Researcher: The target is a SnoaL-like domain-containing protein from the Asgard group, with this sequence: MLTTNPKLIAEVKSFFEEFVAAYPKDDLDRYLNLFSQDENLVMFGTSHKWLGWEEYKTAPAEEKERLGEITLTYDWLKINTHESVAWIASEVKVQFKVGEEWRIIPARLTGVVKKFQDKWKIVQGHISVSG

The starting design is an 89-residue minibinder: GKEYPLPRDPPELGDLAFLAFIHFLEKNPDITKIEGPRSNVRRLSETVYEIVGRVNAPDGVSTFRYIVRAENGRMRILSEEEERRPRPQ

Predicted complex (target, then binder):
Amino acid sequence: MLTTNPKLIAEVKSFFEEFVAAYPKDDLDRYLNLFSQDENLVMFGTSHKWLGWEEYKTAPAEEKERLGEITLTYDWLKINTHESVAWIASEVKVQFKVGEEWRIIPARLTGVVKKFQDKWKIVQGHISVSG
Amino acid sequence: GKEYPLPRDPPELGDLAFLAFIHFLEKNPDITKIEGPRSNVRRLSETVYEIVGRVNAPDGVSTFRYIVRAENGRMRILSEEEERRPRPQ
Repeated sequence: MLTTNPKLIAEVKSFFEEFVAAYPKDDLDRYLNLFSQDENLVMFGTSHKWLGWEEYKTAPAEEKERLGEITLTYDWLKINTHESVAWIASEVKVQFKVGEEWRIIPARLTGVVKKFQDKWKIVQGHISVSG
Repeated sequence: GKEYPLPRDPPELGDLAFLAFIHFLEKNPDITKIEGPRSNVRRLSETVYEIVGRVNAPDGVSTFRYIVRAENGRMRILSEEEERRPRPQ
């Protein structure tokens, strides 16, 4: 039975808010620094997978270049923690502009974050669309 | 047809799927709220691919079938078919 740790939950919530705020913008380093930059990172997007940091490190810049500003918001967020690890789930909305019109796509997000030396980092992430 | 730059050469299938979806959205400015977009990419030859997609919106479902050539760091649309099925309120 997992126990609730309000301090850790608050830390992970704050980390998630930073992830949402930093979702690829002009300061790509802000976003990239949220990830564990090693070979064990696993990221799944809607159309791609990345095994390890060497594969993933260019993906945020590629996405920003193709879509411009992307706004990520969430409807709900569930956080579970155990020791230095947390796993999260959320329903998010992805918004970006194509032509003159903003598009909005609901998606499902799960992730695993781990605390390294007082800093949380993403070690695994998955985003998929409803359907 | 329309051409798009690819982020890498040779492309990954996800690159083609994403650009096909963007192409669909460019052609359909009235479709702004999108639920469950999906597609499948099938390689037809060394440089030619079929991309079949489905886009759900509140007012109906759209499907598309694009034939594209991907070579020299670019994706070119060779043919395109689209169908929109309205949903009654």

Where do they meet?

Modeller: The binder's first helix lies against target residues His48, Arg66, Leu67, Phe96 and Val98. The loop after it follows the target strand at Arg103 and Ile104, and the binder's second strand reaches the target loop at Val129 and Ser130. All structures and binding outcomes here are predictions from a modelled interface, not measurements.

Researcher: With that design as the parent, what does p.Pro29Trp do in the loop after the first helix?

Modeller: It is predicted to impair binding severely. Pro29 only grazes target Glu101 and Arg103, yet the tryptophan variant has no reliable placement. Proline may hold the loop in shape, or the large indole may not fit.

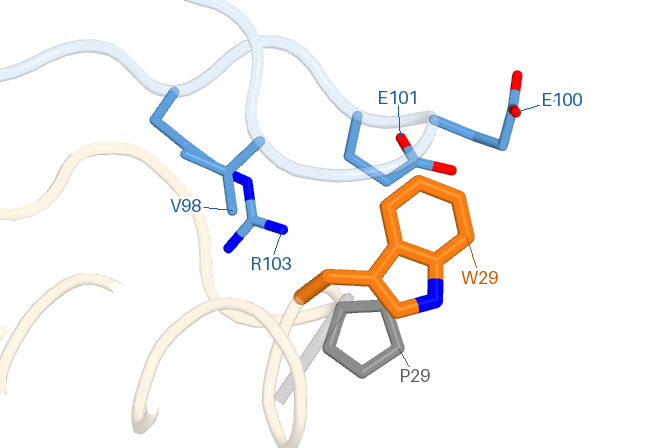
The p.Pro29Trp variant is overlaid on the parent's pose, with the old side chain gray, the new one orange, and target Val98, Glu100, Glu101 and Arg103 blue. Throughout, dashed lines are the polar contacts of just the one model drawn; the text counts only contacts that most of the models share.

Researcher: And p.Arg8Asp, in the loop before that helix?

Modeller: It underperforms the parent in silico. Arg8 forms a salt bridge with target Glu62, whereas aspartate makes no lasting contact, plausibly because like charges repel. The backbone hydrogen bond from binder Asp15 to target His48 also disappears.

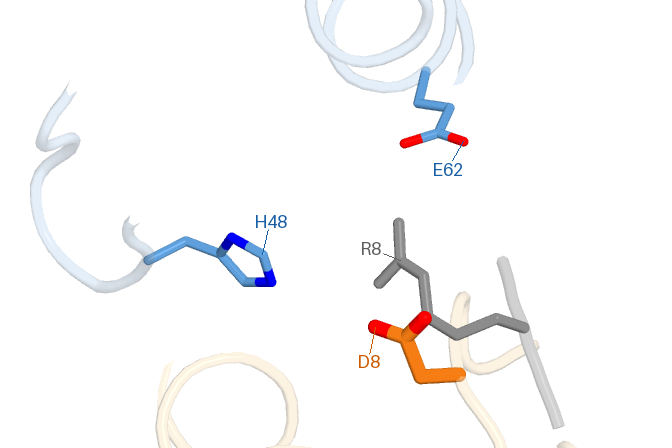
The p.Arg8Asp substitution is shown with target His48 and Glu62.

Researcher: How about p.Glu26Asp, within the first helix?

Modeller: That is computed to be strongly unfavorable. Glu26 rests against target Val98, and with aspartate the binding arrangement becomes uncertain. The charge is unchanged, so the shorter reach or aspartate's poorer fit to helices may be responsible.

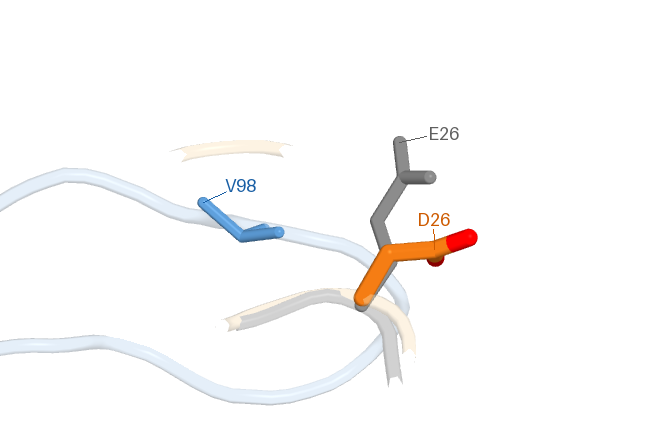
The p.Glu26Asp variant is laid onto the parent's pose beside target Val98.

Researcher: What happens with p.Ile34Ser, in the loop leading to the second strand?

Modeller: It underperforms badly in silico. Ile34 hydrogen-bonds to target Ile104, backbone to backbone, and the variant cannot be placed with confidence. Serine has the same backbone groups, which suggests that the hydrophobic side chain helps position them.

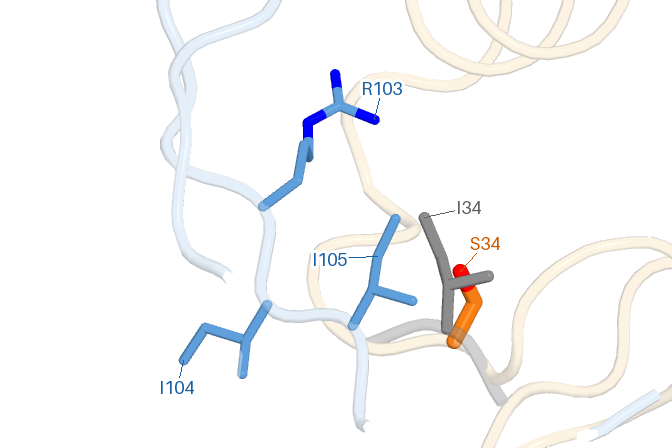
The p.Ile34Ser substitution appears with target Arg103, Ile104 and Ile105.

Researcher: And p.Arg38Lys, on the second strand itself?

Modeller: This is predicted to impair binding. Arg38 only brushes target Gly131, while lysine keeps the positive charge and hydrogen-bonds to that residue's backbone. The contacts do not explain the decline.

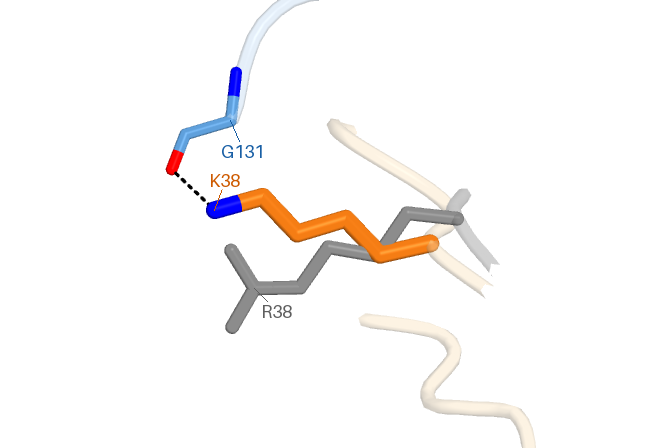
The p.Arg38Lys substitution is drawn beside target Gly131.

Researcher: Back in the first helix, how does p.Asp15His fare?

Modeller: It is computed to be highly unfavorable. Asp15 hydrogen-bonds to target His48 through both backbone and side chain, and histidine yields no dependable complex. A compact carboxylate probably partners that imidazole better than another bulky ring does.

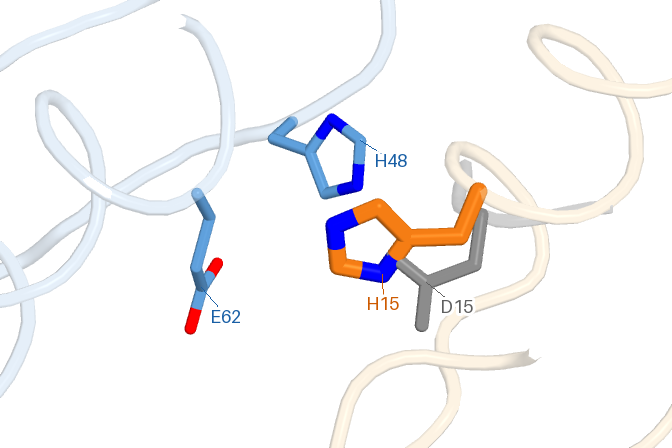
The p.Asp15His variant is overlaid on the parent's pose with target His48 and Glu62.

Researcher: What about p.Ile31Met, in the loop after the helix?

Modeller: In silico, it underperforms by a wide margin. Ile31 uses its backbone to hydrogen-bond to target Arg103, and with methionine the binder's position is unresolved. The branched side chain may brace the loop in a way that flexible methionine cannot.

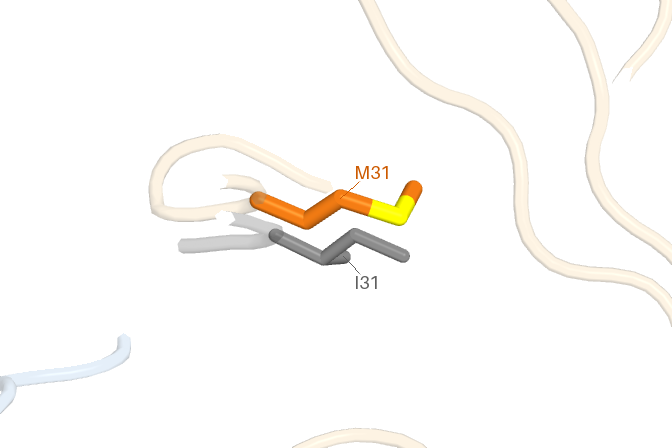
The p.Ile31Met substitution is shown with no target residue near enough to draw.

Researcher: And p.Lys33Ile, further along that loop?

Modeller: That is predicted to impair binding greatly. Lys33 has only glancing contact with target Ile104, yet no convincing complex emerges with isoleucine. So faint a contact leaves the result unexplained.

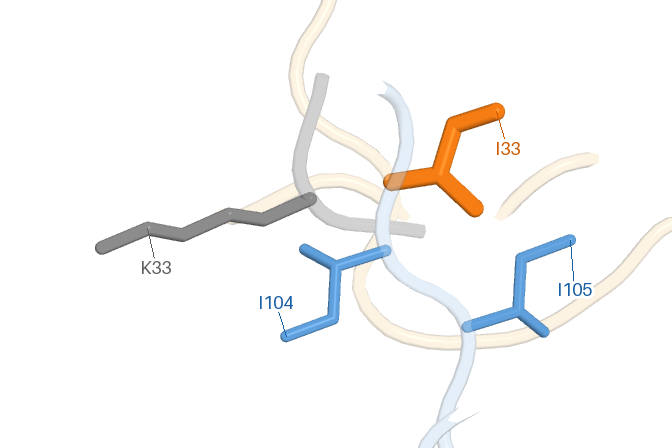
The p.Lys33Ile variant is laid onto the parent's pose near target Ile104 and Ile105.

Researcher: What does p.Phe18Ala do in the first helix?

Modeller: It is computed to be very unfavorable. Phe18 lies against target Arg66 and Leu67, whose hydrocarbon portions suit an aromatic ring. The alanine variant has no trustworthy placement, probably because a methyl group cannot fill that space.

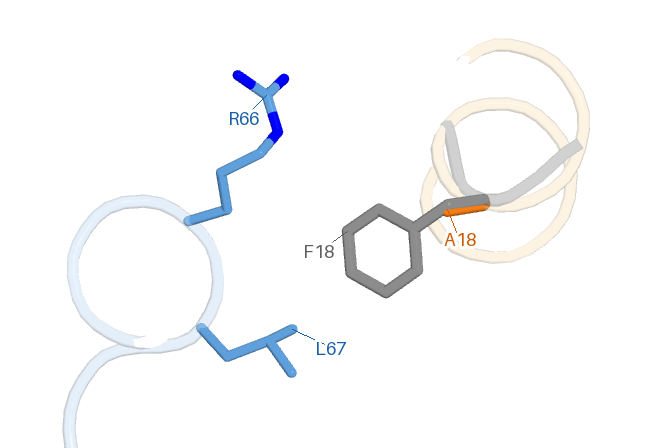
The p.Phe18Ala variant is superimposed on the parent's pose with target Arg66 and Leu67.

Researcher: Returning to position 15, what about p.Asp15Thr?

Modeller: It underperforms heavily in silico. The parent's hydrogen bonding to target His48 gives way to an uncertain arrangement. Threonine is small and polar, so histidine's bulk cannot be the whole story at this position. Aspartate's charge or geometry seems to matter.

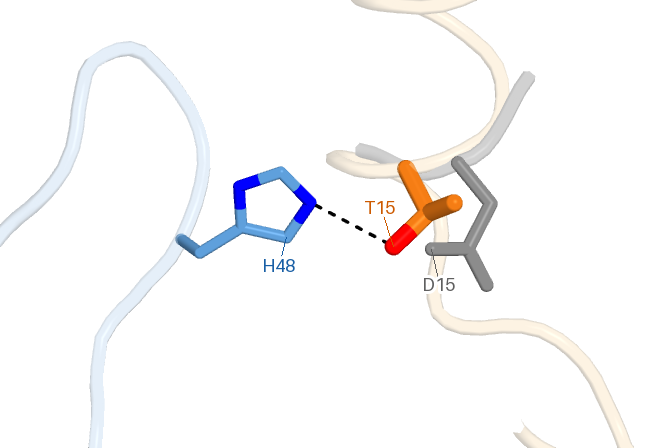
The p.Asp15Thr substitution appears beside target His48.

Researcher: How does p.Pro37Ile, on the second strand, compare?

Modeller: It is predicted to improve binding and becomes the parent. Pro37 sits against target Ile105 and Val129, while Ile37 makes a backbone-to-backbone hydrogen bond with target Ser130. Unlike proline, isoleucine has an amide hydrogen and suits strands, which may explain the gain.

Binder Ile34 also settles against target Ile105, and binder Arg38 against target Gly131. Elsewhere, the binder loses Arg8's salt bridge to Glu62, Asp15's backbone bond to His48 and Phe18's contact with Arg66.

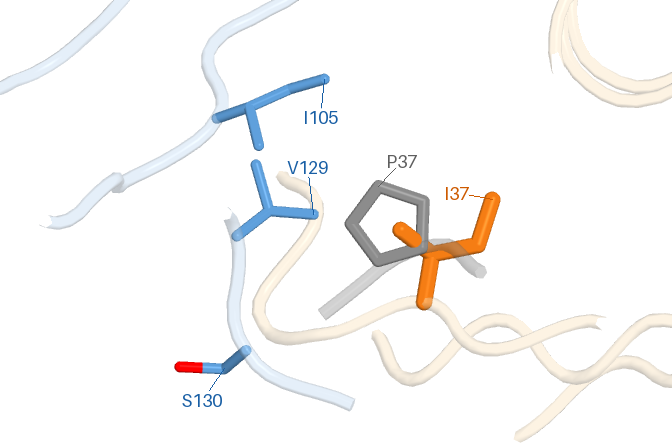
The p.Pro37Ile substitution is shown with target Ile105, Val129 and Ser130.

Researcher: With Ile37 in place, what does p.Ile51Val do on the third strand?

Modeller: Predicted binding is essentially unchanged, so the parent keeps Ile51. Neither residue engages the target consistently. A new contact between binder Glu12 and target His48 brings no evident benefit.

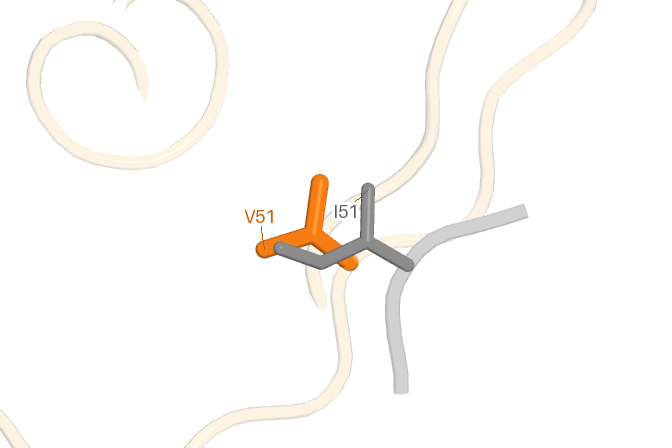
The p.Ile51Val substitution is pictured with no target residue close enough to include.

Researcher: And p.Leu25Asp, in the first helix?

Modeller: That is predicted to impair binding sharply. Leu25 nestles among target Phe96, Val98 and Arg103, and its backbone hydrogen-bonds to Arg103. Aspartate holds no steady contact, and the binder sits differently on the target. Burying a charge in this largely hydrophobic patch is probably too costly.

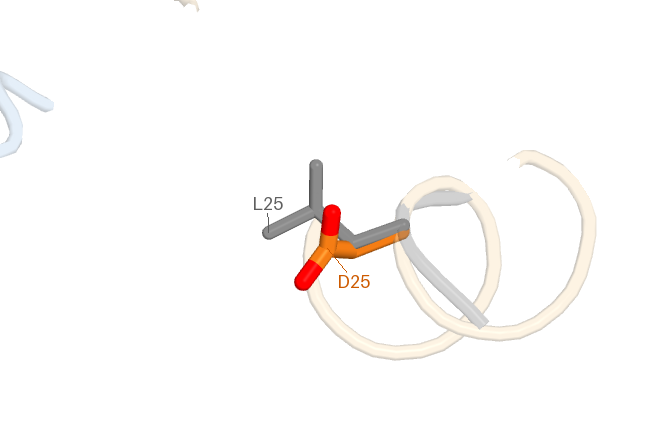
For p.Leu25Asp, the parent is laid onto the variant's pose, with no target residue near enough to draw.

Researcher: What about its neighbor, with p.Glu26Val?

Modeller: The variant is computed to be strongly unfavorable. Glu26's contact with target Val98 is replaced by no reliable arrangement. Hydrophobicity alone seems insufficient, and valine, like aspartate, is shorter than glutamate and less suited to a helix.

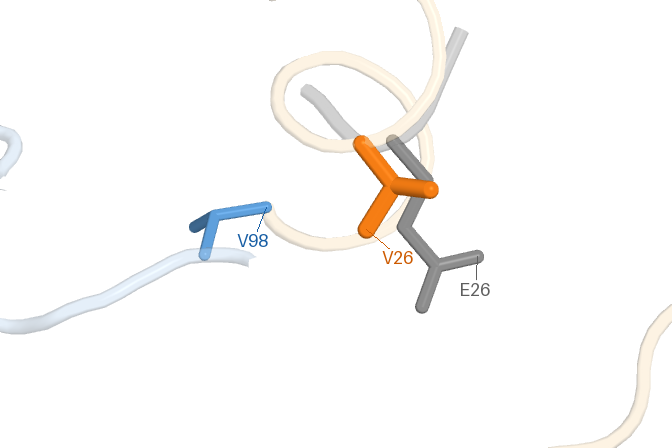
The p.Glu26Val substitution is drawn with target Val98.

Researcher: And p.Glu26Trp at the same position?

Modeller: It greatly underperforms in silico. Tryptophan merely skims target Val98, and binder Arg38 loses its packing against target Gly131. With shorter, branched and bulky replacements all disfavored, glutamate's combination of reach, flexibility and helix preference may be what counts.

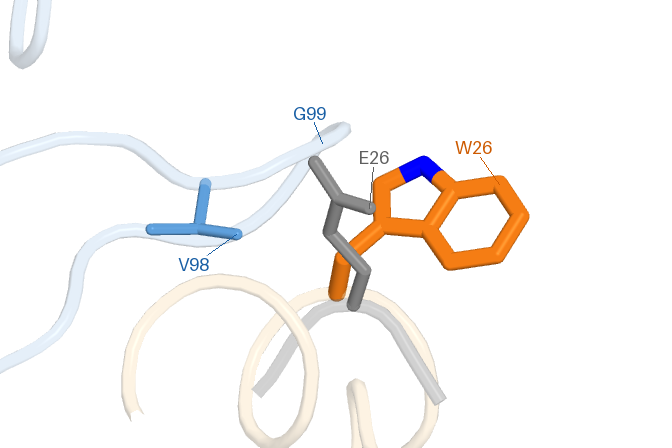
The p.Glu26Trp substitution appears with target Val98 and Gly99.

Researcher: What does p.Pro7Trp do, in the loop before the first helix?

Modeller: It outperforms the parent in silico and is carried forward alongside Ile37. Pro7 contacts target Arg66, whereas Trp7 spreads across target Glu62, Glu65 and Arg66 and hydrogen-bonds to Glu65. The indole likely suits this charged helix because its face can cover the side chains' hydrocarbon stems while its NH donates a hydrogen bond.

The binder also regains Arg8's salt bridge to Glu62, Asp15's backbone bond to His48 and Phe18's contact with Arg66.

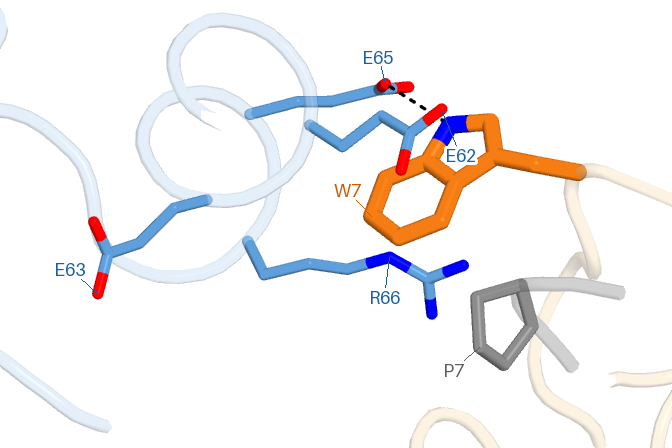
The p.Pro7Trp substitution is shown with target Glu62, Glu63, Glu65 and Arg66.

Researcher: On that parent, how does p.Pro5Lys fare in the first strand?

Modeller: It is computed to be roughly neutral, so Pro5 stays. Proline's backbone hydrogen bond to target Arg66 is exchanged for packing and a salt bridge between lysine and target Glu65. Binder Ile22 also picks up target Leu67. The gains and the loss may offset each other.

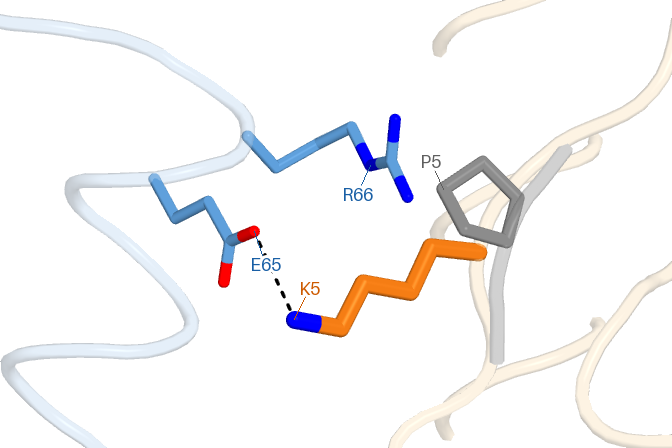
The p.Pro5Lys substitution is drawn beside target Glu65 and Arg66.

Researcher: And p.Phe18Asn, in the first helix?

Modeller: This is predicted to impair binding severely. Without the ring against target Arg66 and Leu67, the binder cannot be reliably positioned. As with alanine, the likely cause is the loss of a broad nonpolar surface.

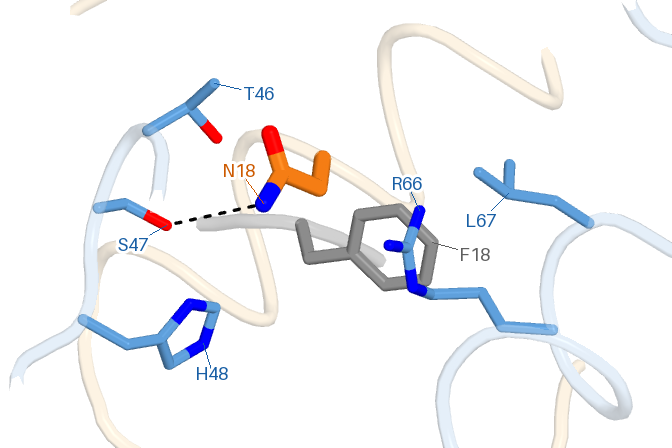
The p.Phe18Asn substitution appears with target Thr46, Ser47, His48, Arg66 and Leu67.

Researcher: Which design comes out best overall?

Modeller: The p.Pro7Trp/p.Pro37Ile variant, which far outperforms the starting design in silico and has a confidently predicted interface. Its sequence is: GKEYPLWRDPPELGDLAFLAFIHFLEKNPDITKIEGIRSNVRRLSETVYEIVGRVNAPDGVSTFRYIVRAENGRMRILSEEEERRPRPQ

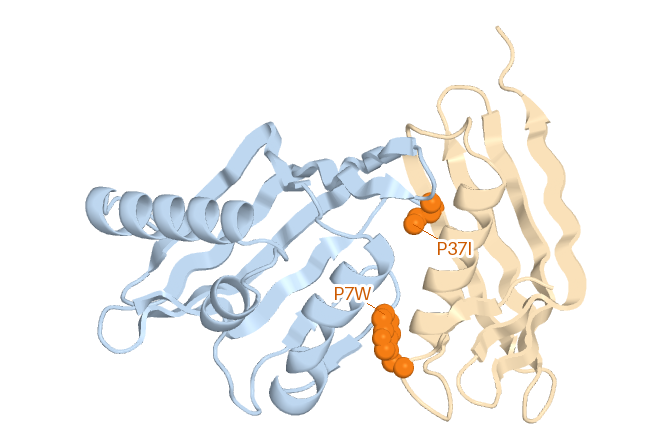
The whole final complex shows the target in pale blue and the binder in pale orange, with the p.Pro7Trp/p.Pro37Ile side chains as orange spheres.

Researcher: What does this target want from a binder?

Modeller: The predictions favor substantial nonpolar side chains at the main packing sites. Binder Trp7 covers the target helix at Glu62, Glu65 and Arg66, and binder Phe18 meets Arg66 and Leu67. Binder Leu25 fills the patch around target Phe96 and Val98, with binder Ile22 alongside. Among polar contacts, they favor a positive Arg8 opposite target Glu62 and the carboxylate of Asp15 at target His48.

They also favor backbone hydrogen bonding, from binder Asn28, Ile31, Thr32 and Ile34 to target Arg103 and Ile104, and from a hydrophobic, strand-forming Ile37 to target Ser130. In the best design, Ile37 also lies against target Ile105 and Val129.

The changes to avoid in the binder are an acid at position 8 or 25, a small or polar residue at 18 or 34, and the loss of aspartate at 15. The predictions also favor keeping Glu26, Pro29, Ile31, Lys33 and Arg38. Their side chains make modest contact with the target at most, yet every replacement tried, even a conservative one, is computed to be unfavorable.